The target is a cytosolic protein from Bacillaceae, or possibly one domain of it: MGLKSTLIKLFGNHAETSDTPQDPALKTRYFKVNKDTAYDALYKLFQKKGYDIVAESKDHGEISANIRGKRKMFIVASVIMVQPFRTAIDLTVTVESSLPFDFGYRYRQIQNIYDELKQTLPYITD

The starting binder is a nanobody of 113 residues: QVQLQESGGGLVQAGGSLRLSCAASGNPISLRKMGWYRQAPGKEREFVAAIIGFRYTGYADSVKGRFTISRDNAKNTVYLQMNSLKPEDTAVYYCASGGGEYWGQGTQVTVSS

Structure prediction before any mutation:
């Protein structure tokens, strides 16, 4: 399944973070670092987790990857510096399958990524 | 806060083309995900096209090969180029951001046979 087909699923059946989500656990997390520092930490984390990185651009602050397993998933991450030393890492995770899928599984992937990032980046609590 | 304003709708003959624009302002996180949806009379709103970040695009099967979504980040504007229009493309077209958190007012597209 190609990248374009996965993107359609990202808008249909997906788990994504945002600034004003219905579920507060899906709120986009911010870190007290500049863009390049946050990007590098995220890239290293994806490598550590064994994700298959399919596209990345530090200039645009974007990384996308396949997450292998019984339920193959696709993740698109954005690193967006809104102010000096205030950088968001925004995540969207979908399943490669066309059938309804376990929202809790994608949800846990997002929480795990943020939990690991908090170990290496100074998290901003508001 | 996010503000979205569509333009470019109108009446067009079947087989024709239109280009919709969505002028956007607001929080860069909310503008990372932008999309077009449409709603025909008596039908539910349906997905048309989306763009995530710099280059990730997706389309509904019914519009693939005919419609192209693009963006100009310098202008904070998202476009929907609609070619080979059919009467069944007649709808109000909505710009949306943040995966559906914010919506424009819509622009009418009418395709006559």
């Amino acid at each position: 399944m190609g990248l374009k087909s996965t993107l359609i699923k990202l808008f249909g059946n997906h788990a994504e973070t945002s600034d004003t989500p219905q579920d507060p656990a899906l709120k986009t997390r911010y870190f007290k670092v500049n863009k390049d520092t946050a990007y590098d930490a995220l890239y290293k984390l994806f490598q550590k987790k064994g994700y298959d990185i399919v596209a990345e651009s530090k200039d645009h602050g974007e990384i996308s990857a396949n997450i292998r397993g019984k339920r193959k998933m696709f993740i698109v991450a954005s690193v967006i510096m809104v102010q000096p030393f205030r950088t968001a890492i925004d995540l969207t995770v979908t399943v490669e399958s066309s059938l309804p899928f376990d929202f809790g599984y994608r949800y846990r992937q997002i929480q795990n990524i943020y939990d690991e990032l908090k170990q290496t980046l100074p998290y901003i609590t508001d | 806060q996010v503000q979205l304003q569509e333009s470019g709708g109108g009446l067009v003959q079947a087989g024709g083309s239109l280009r919709l624009s969505c002028a956007a302002s607001g929080n860069p996180i909310s503008l990372r995900k932008m999309g077009w949806y449409r709603q025909a009379p008596g039908k539910e709103r349906e997905f048309v096209a989306a763009i995530i970040g710099f280059r990730y695009t997706g389309y509904a099967d019914s519009v693939k090969g005919r419609f192209t979504i693009s963006r100009d980040n310098a202008k904070n504007t998202v476009y929907l180029q609609m070619n080979s229009l059919k009467p069944e493309d007649t709808a109000v077209y909505y710009c949306a951001s943040g995966g559906g958190e914010y919506w424009g007012q819509g622009t009418q597209v009418t395709v006559s046979s």

The site combines hydrophobic target residues (L7, L10, F11, V76, I80) with acidic ones (E16, D19, E62, D90). The nanobody's CDR1 offers I29 and the basic pair R32 and K33, CDR2 packs through I52, F54 and Y56, and CDR3 hydrogen-bonds through E101. Numbering is sequential along each chain rather than by antibody convention, and all substitutions are in the binder.

All structures and binding effects are computational predictions, with no experimental measurement behind them. Each candidate is built on and compared with the current lead, initially the starting binder.

## Candidate 1

With I29F in CDR1 and G58S in CDR2, predicted affinity decreases. I29 packs against target D19, I80, A88 and D90, while G58 only grazes target L7. A phenyl ring may crowd position 29, but the candidate cannot be placed reliably enough to tell.

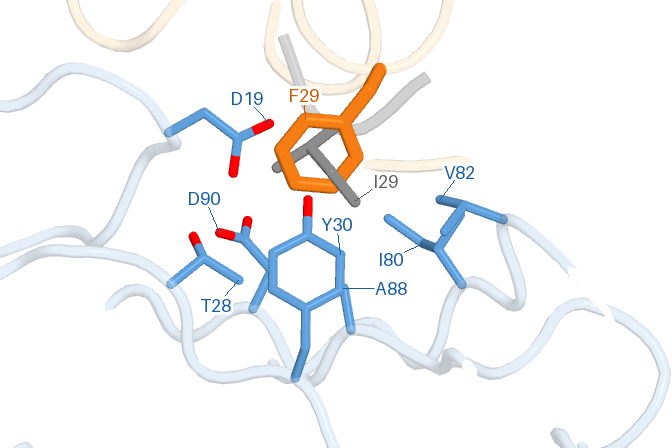
Close-up of I29F near target D19, I80, A88 and D90, with the old side chain gray, the new one orange and target residues blue. Here and below, any dashes link polar atoms that lie close in one sampled model; the discussion ignores those that don't recur across predictions.

## Candidate 2

R32V in CDR1 and I52F in CDR2 are together predicted to be very harmful. Valine cannot reproduce R32's salt bridge to target D90 or its hydrogen bonds to S78 and T92. Phenylalanine adds bulk where I52 meets target L10 and F11. No dependable binding geometry emerges.

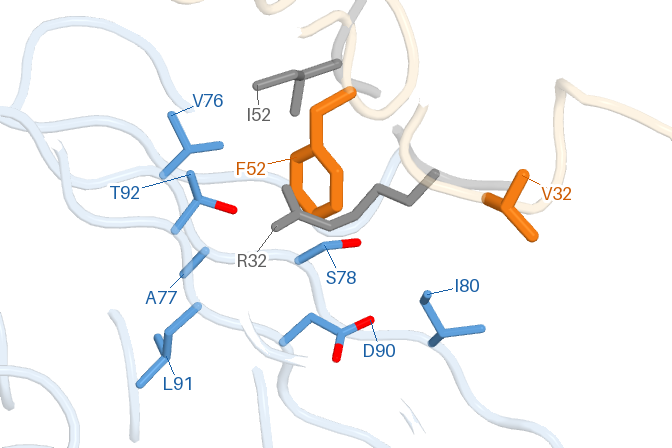
I52F and R32V with target V76, S78, D90 and T92.

## Candidate 3

Three CDR2 substitutions, G53Y, F54K and R55K, sharply decrease predicted affinity. F54 rests against target H60, and its backbone hydrogen-bonds to E62; its neighbours make only slight contact. Losing that ring or crowding the turn with tyrosine could be responsible, though the new arrangement is uncertain.

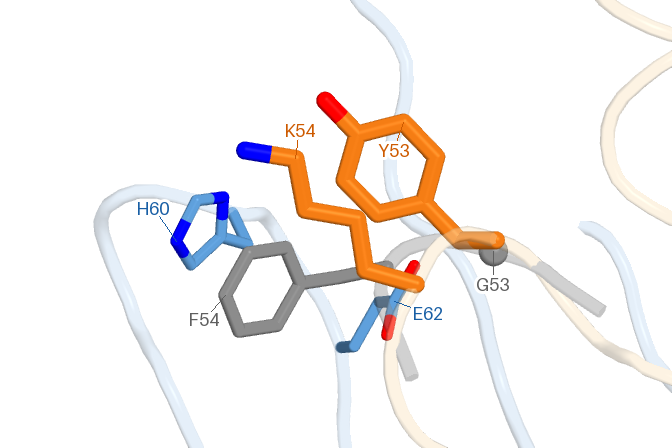
F54K and G53Y beside target H60 and E62.

## Candidate 4

Combining I52T and F54Y in CDR2 with E101V in CDR3 is predicted to be very harmful. Two hydrophobic contact residues become more polar, and valine cannot form E101's hydrogen bonds to target S18 and T20. Without a reliable model of the complex, these costs remain inferences.

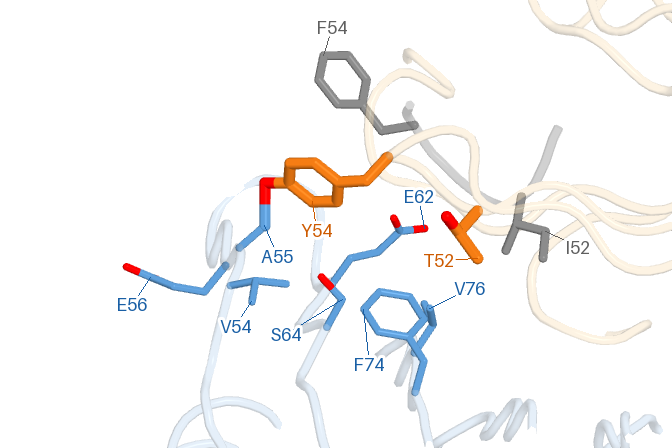
I52T and F54Y near target E62, S64, F74 and V76.

## Candidate 5

R55W in CDR2 and G99F in CDR3 increase predicted affinity, and this candidate becomes the current lead. Both sites previously made little contact. W55 now packs against target A55, S57 and E62, and F99 against target L7, F11 and E16, so either ring may help by burying surface. The binder shifts, and R32 trades its salt bridge to target D90 for one to E62.

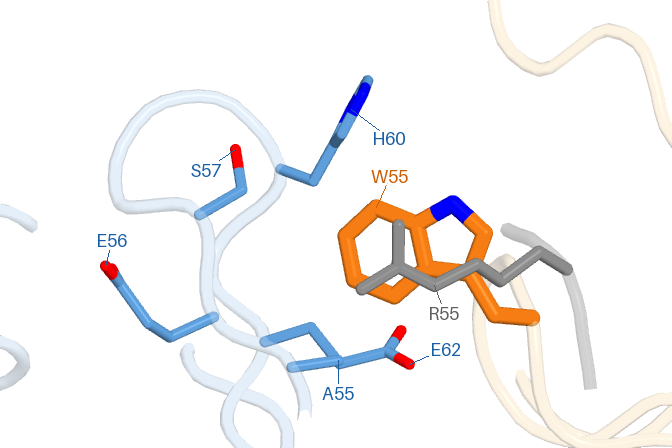
R55W with target A55, S57 and E62.

## Candidate 6

Predicted affinity decreases greatly with P28N and R32K in CDR1 and F54V in CDR2, and no trustworthy placement is found. Asparagine is a polar replacement for a proline lying against target I80, and valine removes the ring beside H60. Lysine keeps R32's charge but lacks the branched guanidinium group that may help it engage both target E62 and S78.

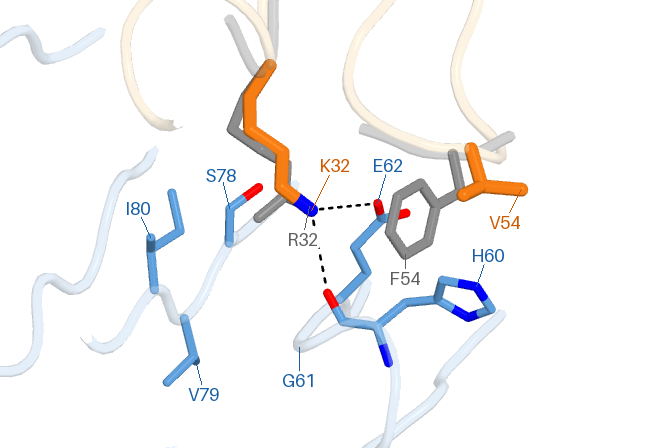
R32K and F54V among target H60, E62, S78 and I80.

## Candidate 7

P28I in CDR1 with G98N in CDR3 is predicted to be harmless, leaving affinity about the same. Isoleucine takes over proline's contact with target I80, N98 merely brushes target E16, T17 and S18, and W55 loses its packing on target A55. The current lead is retained.

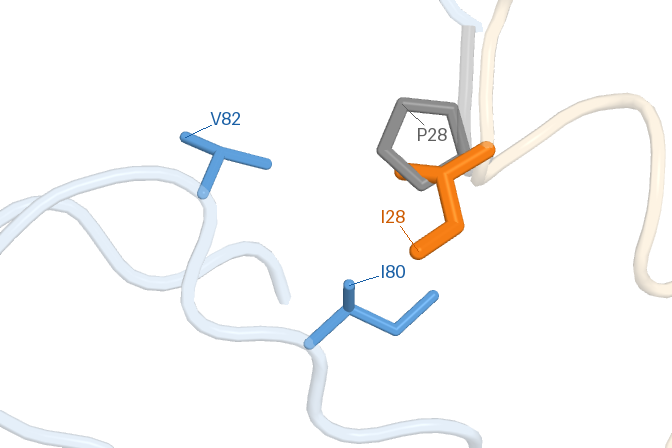
P28I next to target I80 and V82.

## Candidate 8

K33T, F54V and G100S, one in each CDR, are jointly predicted to be harmful. K33's salt bridge to target D90 and hydrogen bond to the T17 backbone give way to a threonine hydrogen bond to E16. V54 still reaches target H60 and E62, and position 100 still makes no stable contact. The binder moves, breaking the N27 bond to target D19 and the R32 bridge to E62, although R32 finds E16 instead.

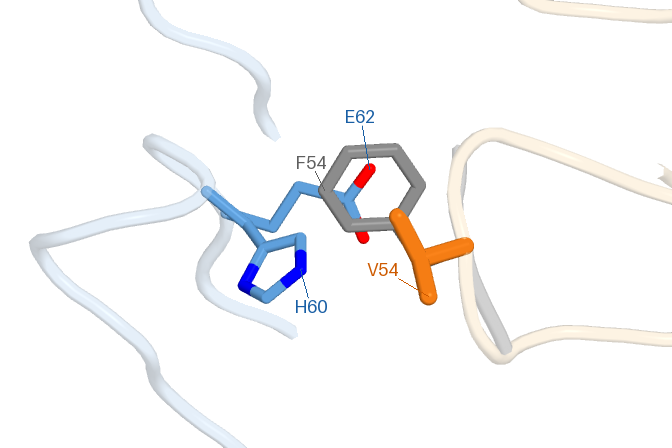
F54V beside target H60 and E62.

## Candidate 9

P28I and I29V in CDR1, with G98N in CDR3, are predicted to be helpful, and all three are carried forward. Candidate 7 differs only in lacking I29V, so valine makes the difference in this background. V29 packs against target D19 and I80, giving up A88 and D90, while I28 now reaches V82. The smaller side chain may let the loop settle better, and R32 gains a hydrogen bond to the target G61 backbone.

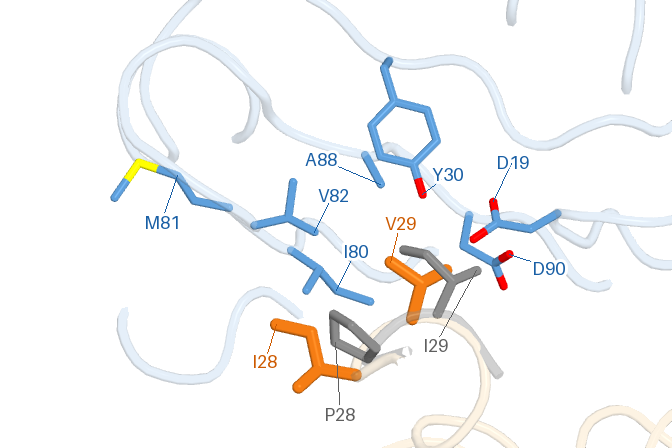
I29V and P28I with target D19, I80, V82, A88 and D90.

## Candidate 10

R32S, W55M and E101S, spread across the three CDRs, bring a large decrease in predicted affinity. Serine at 32 loses the salt bridge to target E62 and the hydrogen bonds to H60, G61 and S78. Serine at 101 no longer holds target S18 and T20. M55 keeps most of tryptophan's contacts, so the lost polar interactions are the likelier cause.

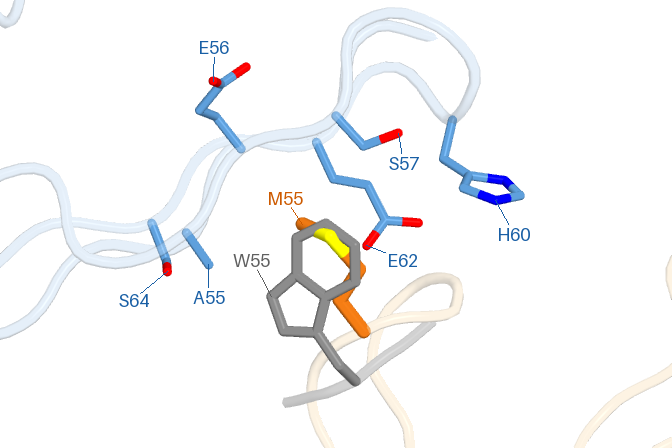
W55M near target A55, E56, S57 and E62.

## Candidate 11

With L31R in CDR1 and W55S and Y56F in CDR2, predicted affinity increases, giving a new current lead. S55 replaces tryptophan's broad packing with a hydrogen bond to target E62. Whereas Y56 lay against target F74 and V76, F56 contacts target L7, A55, E62, S64 and V76. Losing the hydroxyl, or the bulky neighbour, may let the ring seat more fully. Neither residue at 31 makes stable contact.

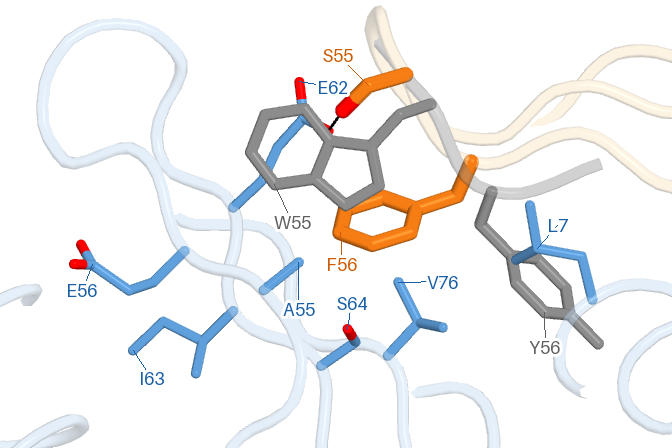
Y56F and W55S with target L7, A55, E62, S64 and V76.

## Candidate 12

R32M, F54R and F99I, one per CDR, are predicted to be very harmful, and the binder's position becomes uncertain. Methionine is long but cannot supply R32's charge or hydrogen bond donors. The other substitutions remove the rings lying against target H60 and E62 (F54) and H14, E16 and T92 (F99).

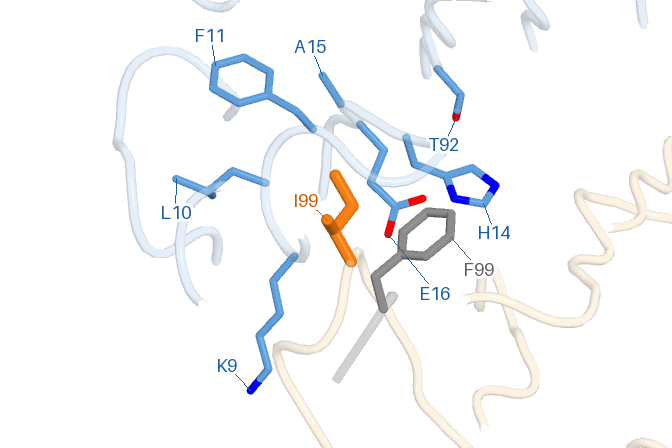
F99I near target H14, E16 and T92.

## Candidate 13

Predicted affinity falls steeply with N27E in CDR1 and G58S in CDR2. N27 hydrogen-bonds to target D19, which would be expected to repel glutamate. However, G58S also appears in candidate 1, which likewise lacks a reliable modelled complex, so the loss of glycine may contribute.

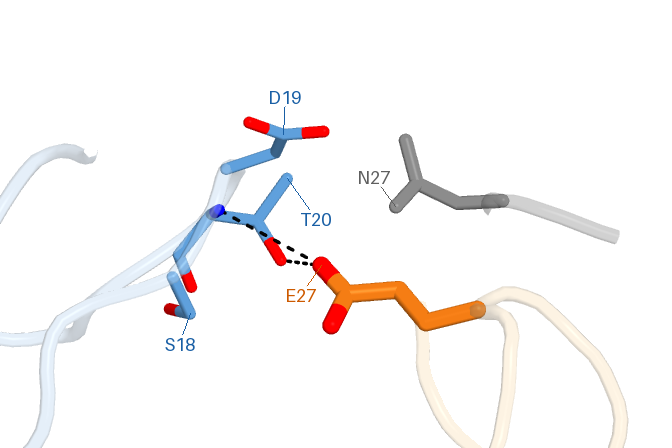
N27E beside target S18, D19 and T20.

## Candidate 14

K33T in CDR1 with I52L and T57F in CDR2 strongly decreases predicted affinity. T33 again bonds to target E16, abandoning T17, D90 and T92. L52 exchanges target L10 for F74, and F57 finds no steady partner. As the binder shifts, R31 forms salt bridges to target D19 and D90, but these apparently fail to offset the losses, which include the contacts of N27 with D19 and I28 with I80 and V82.

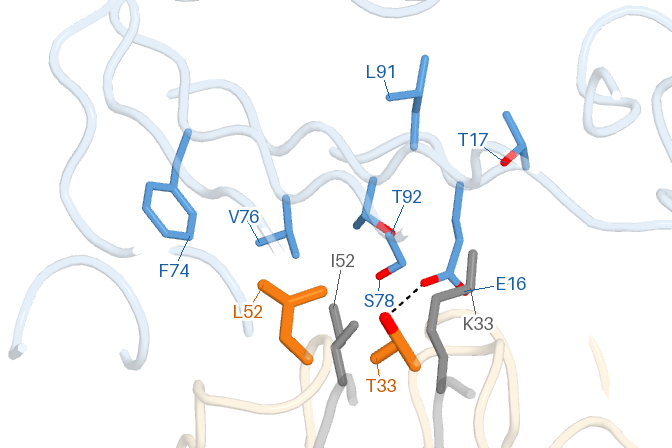
I52L and K33T with target E16, T17, F74, V76 and T92.

## Candidate 15

The CDR2 substitutions F54Q, T57N and G58R are predicted to be very harmful. Glutamine removes the aromatic surface facing target H60 and E62, while T57 and G58 only skim target L7. The new contacts cannot be established, leaving the cause open.

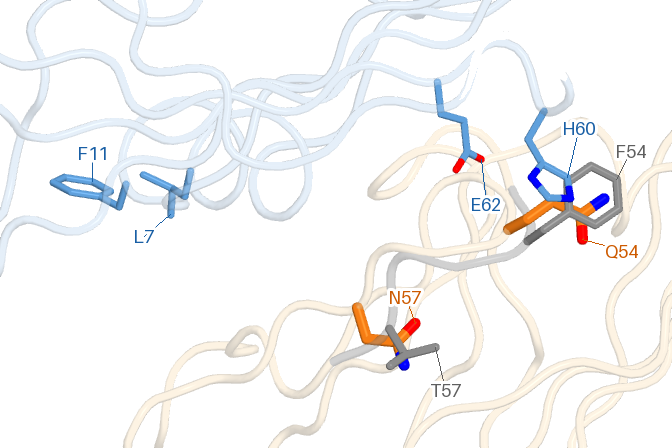
F54Q and T57N near target L7, F11, H60 and E62.

## Candidate 16

K33T in CDR1 with F54Y and F56I in CDR2 decreases predicted affinity. Y54 adds a hydrogen bond to target H60, but I56 retains only target S64 and V76, and T33 lacks the bridge to D90. As in both earlier K33T candidates, the binder shifts and N27 loses its bond to target D19, suggesting that lysine helps hold CDR1 in place.

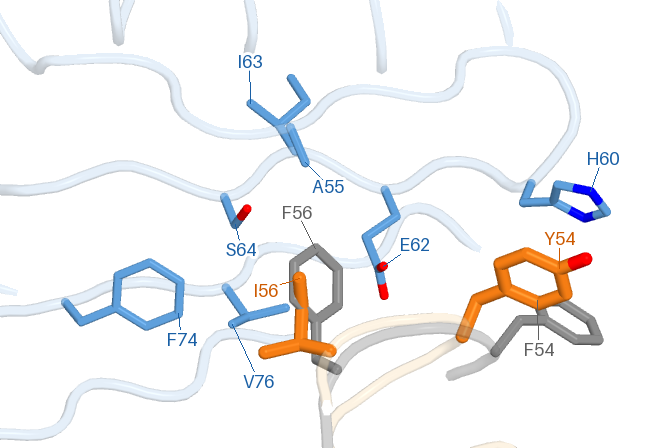
F56I and F54Y with target H60, E62, S64 and V76.

## Candidate 17

V29I, F56Y and F99G restore one starting residue in each CDR, and predicted affinity decreases greatly. I29 keeps only target I80, Y56 leaves target L7, A55 and E62, and glycine forfeits F99's packing. The binder moves, separating framework F47 from target F11. This agrees with the earlier gains without apportioning them.

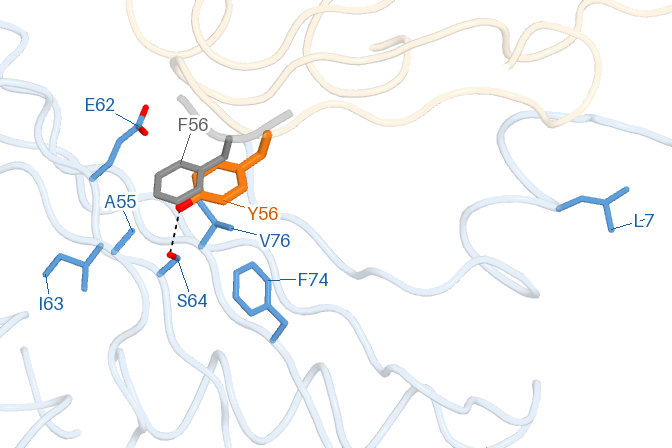
F56Y among target L7, A55, E62, S64, F74 and V76.

## Candidate 18

N27D, G53A and E101Y, one in each CDR, are predicted to be very harmful. D27 replaces a hydrogen bond with a negative charge close to target D19, and Y101 scarcely reaches T20, losing the bonds to S18 and T20. These changes probably outweigh A53's new packing against target E62.

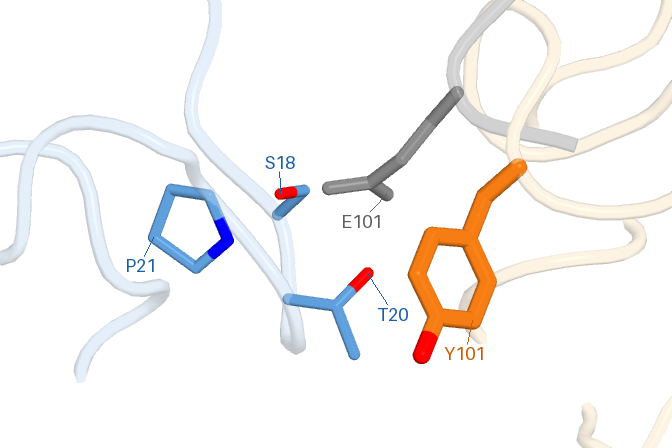
E101Y beside target S18, T20 and P21.

## The resulting design

Candidate 11 is the best overall, carrying P28I, I29V, L31R, R55S, Y56F, G98N and G99F relative to the start: QVQLQESGGGLVQAGGSLRLSCAASGNIVSRRKMGWYRQAPGKEREFVAAIIGFSFTGYADSVKGRFTISRDNAKNTVYLQMNSLKPEDTAVYYCASNFGEYWGQGTQVTVSS

Its predicted affinity is far higher than the starting binder's, and its interface is modelled with moderate confidence.

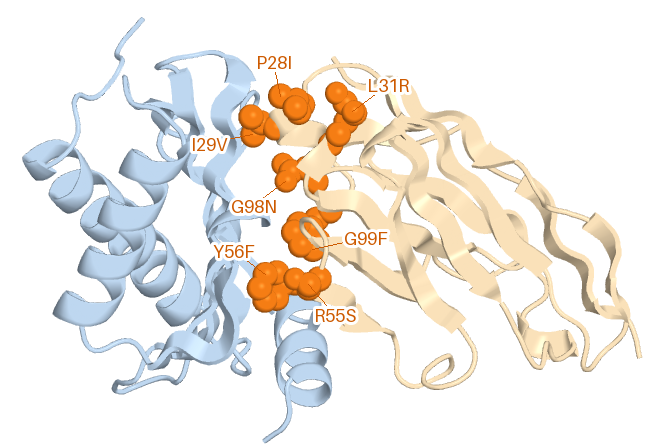
The whole final complex, with the target pale blue, the binder pale orange and side chains that differ from the start as orange spheres.

The predictions favor a binder that matches the target's acidic residues while covering its hydrophobic patches, although most substitutions are tested only in combination. The polar contacts call for arginine at 32 facing target E62 and S78, lysine at 33 facing D90, neutral asparagine at 27 facing D19, and glutamate at 101 accepting hydrogen bonds from S18 and T20.

For packing, they favor isoleucine at 28 and the smaller valine at 29 over target I80, isoleucine at 52, and phenylalanine at 54, 56 and 99, against target H60, V76 and H14 respectively. Position 55 accommodates either tryptophan packing or a serine hydrogen bond at target E62. The changes to avoid, on these predictions, are an acidic residue beside target D19, replacement of R32, K33 or E101, loss of the three phenylalanine rings, and probably added side chains at G53 or G58.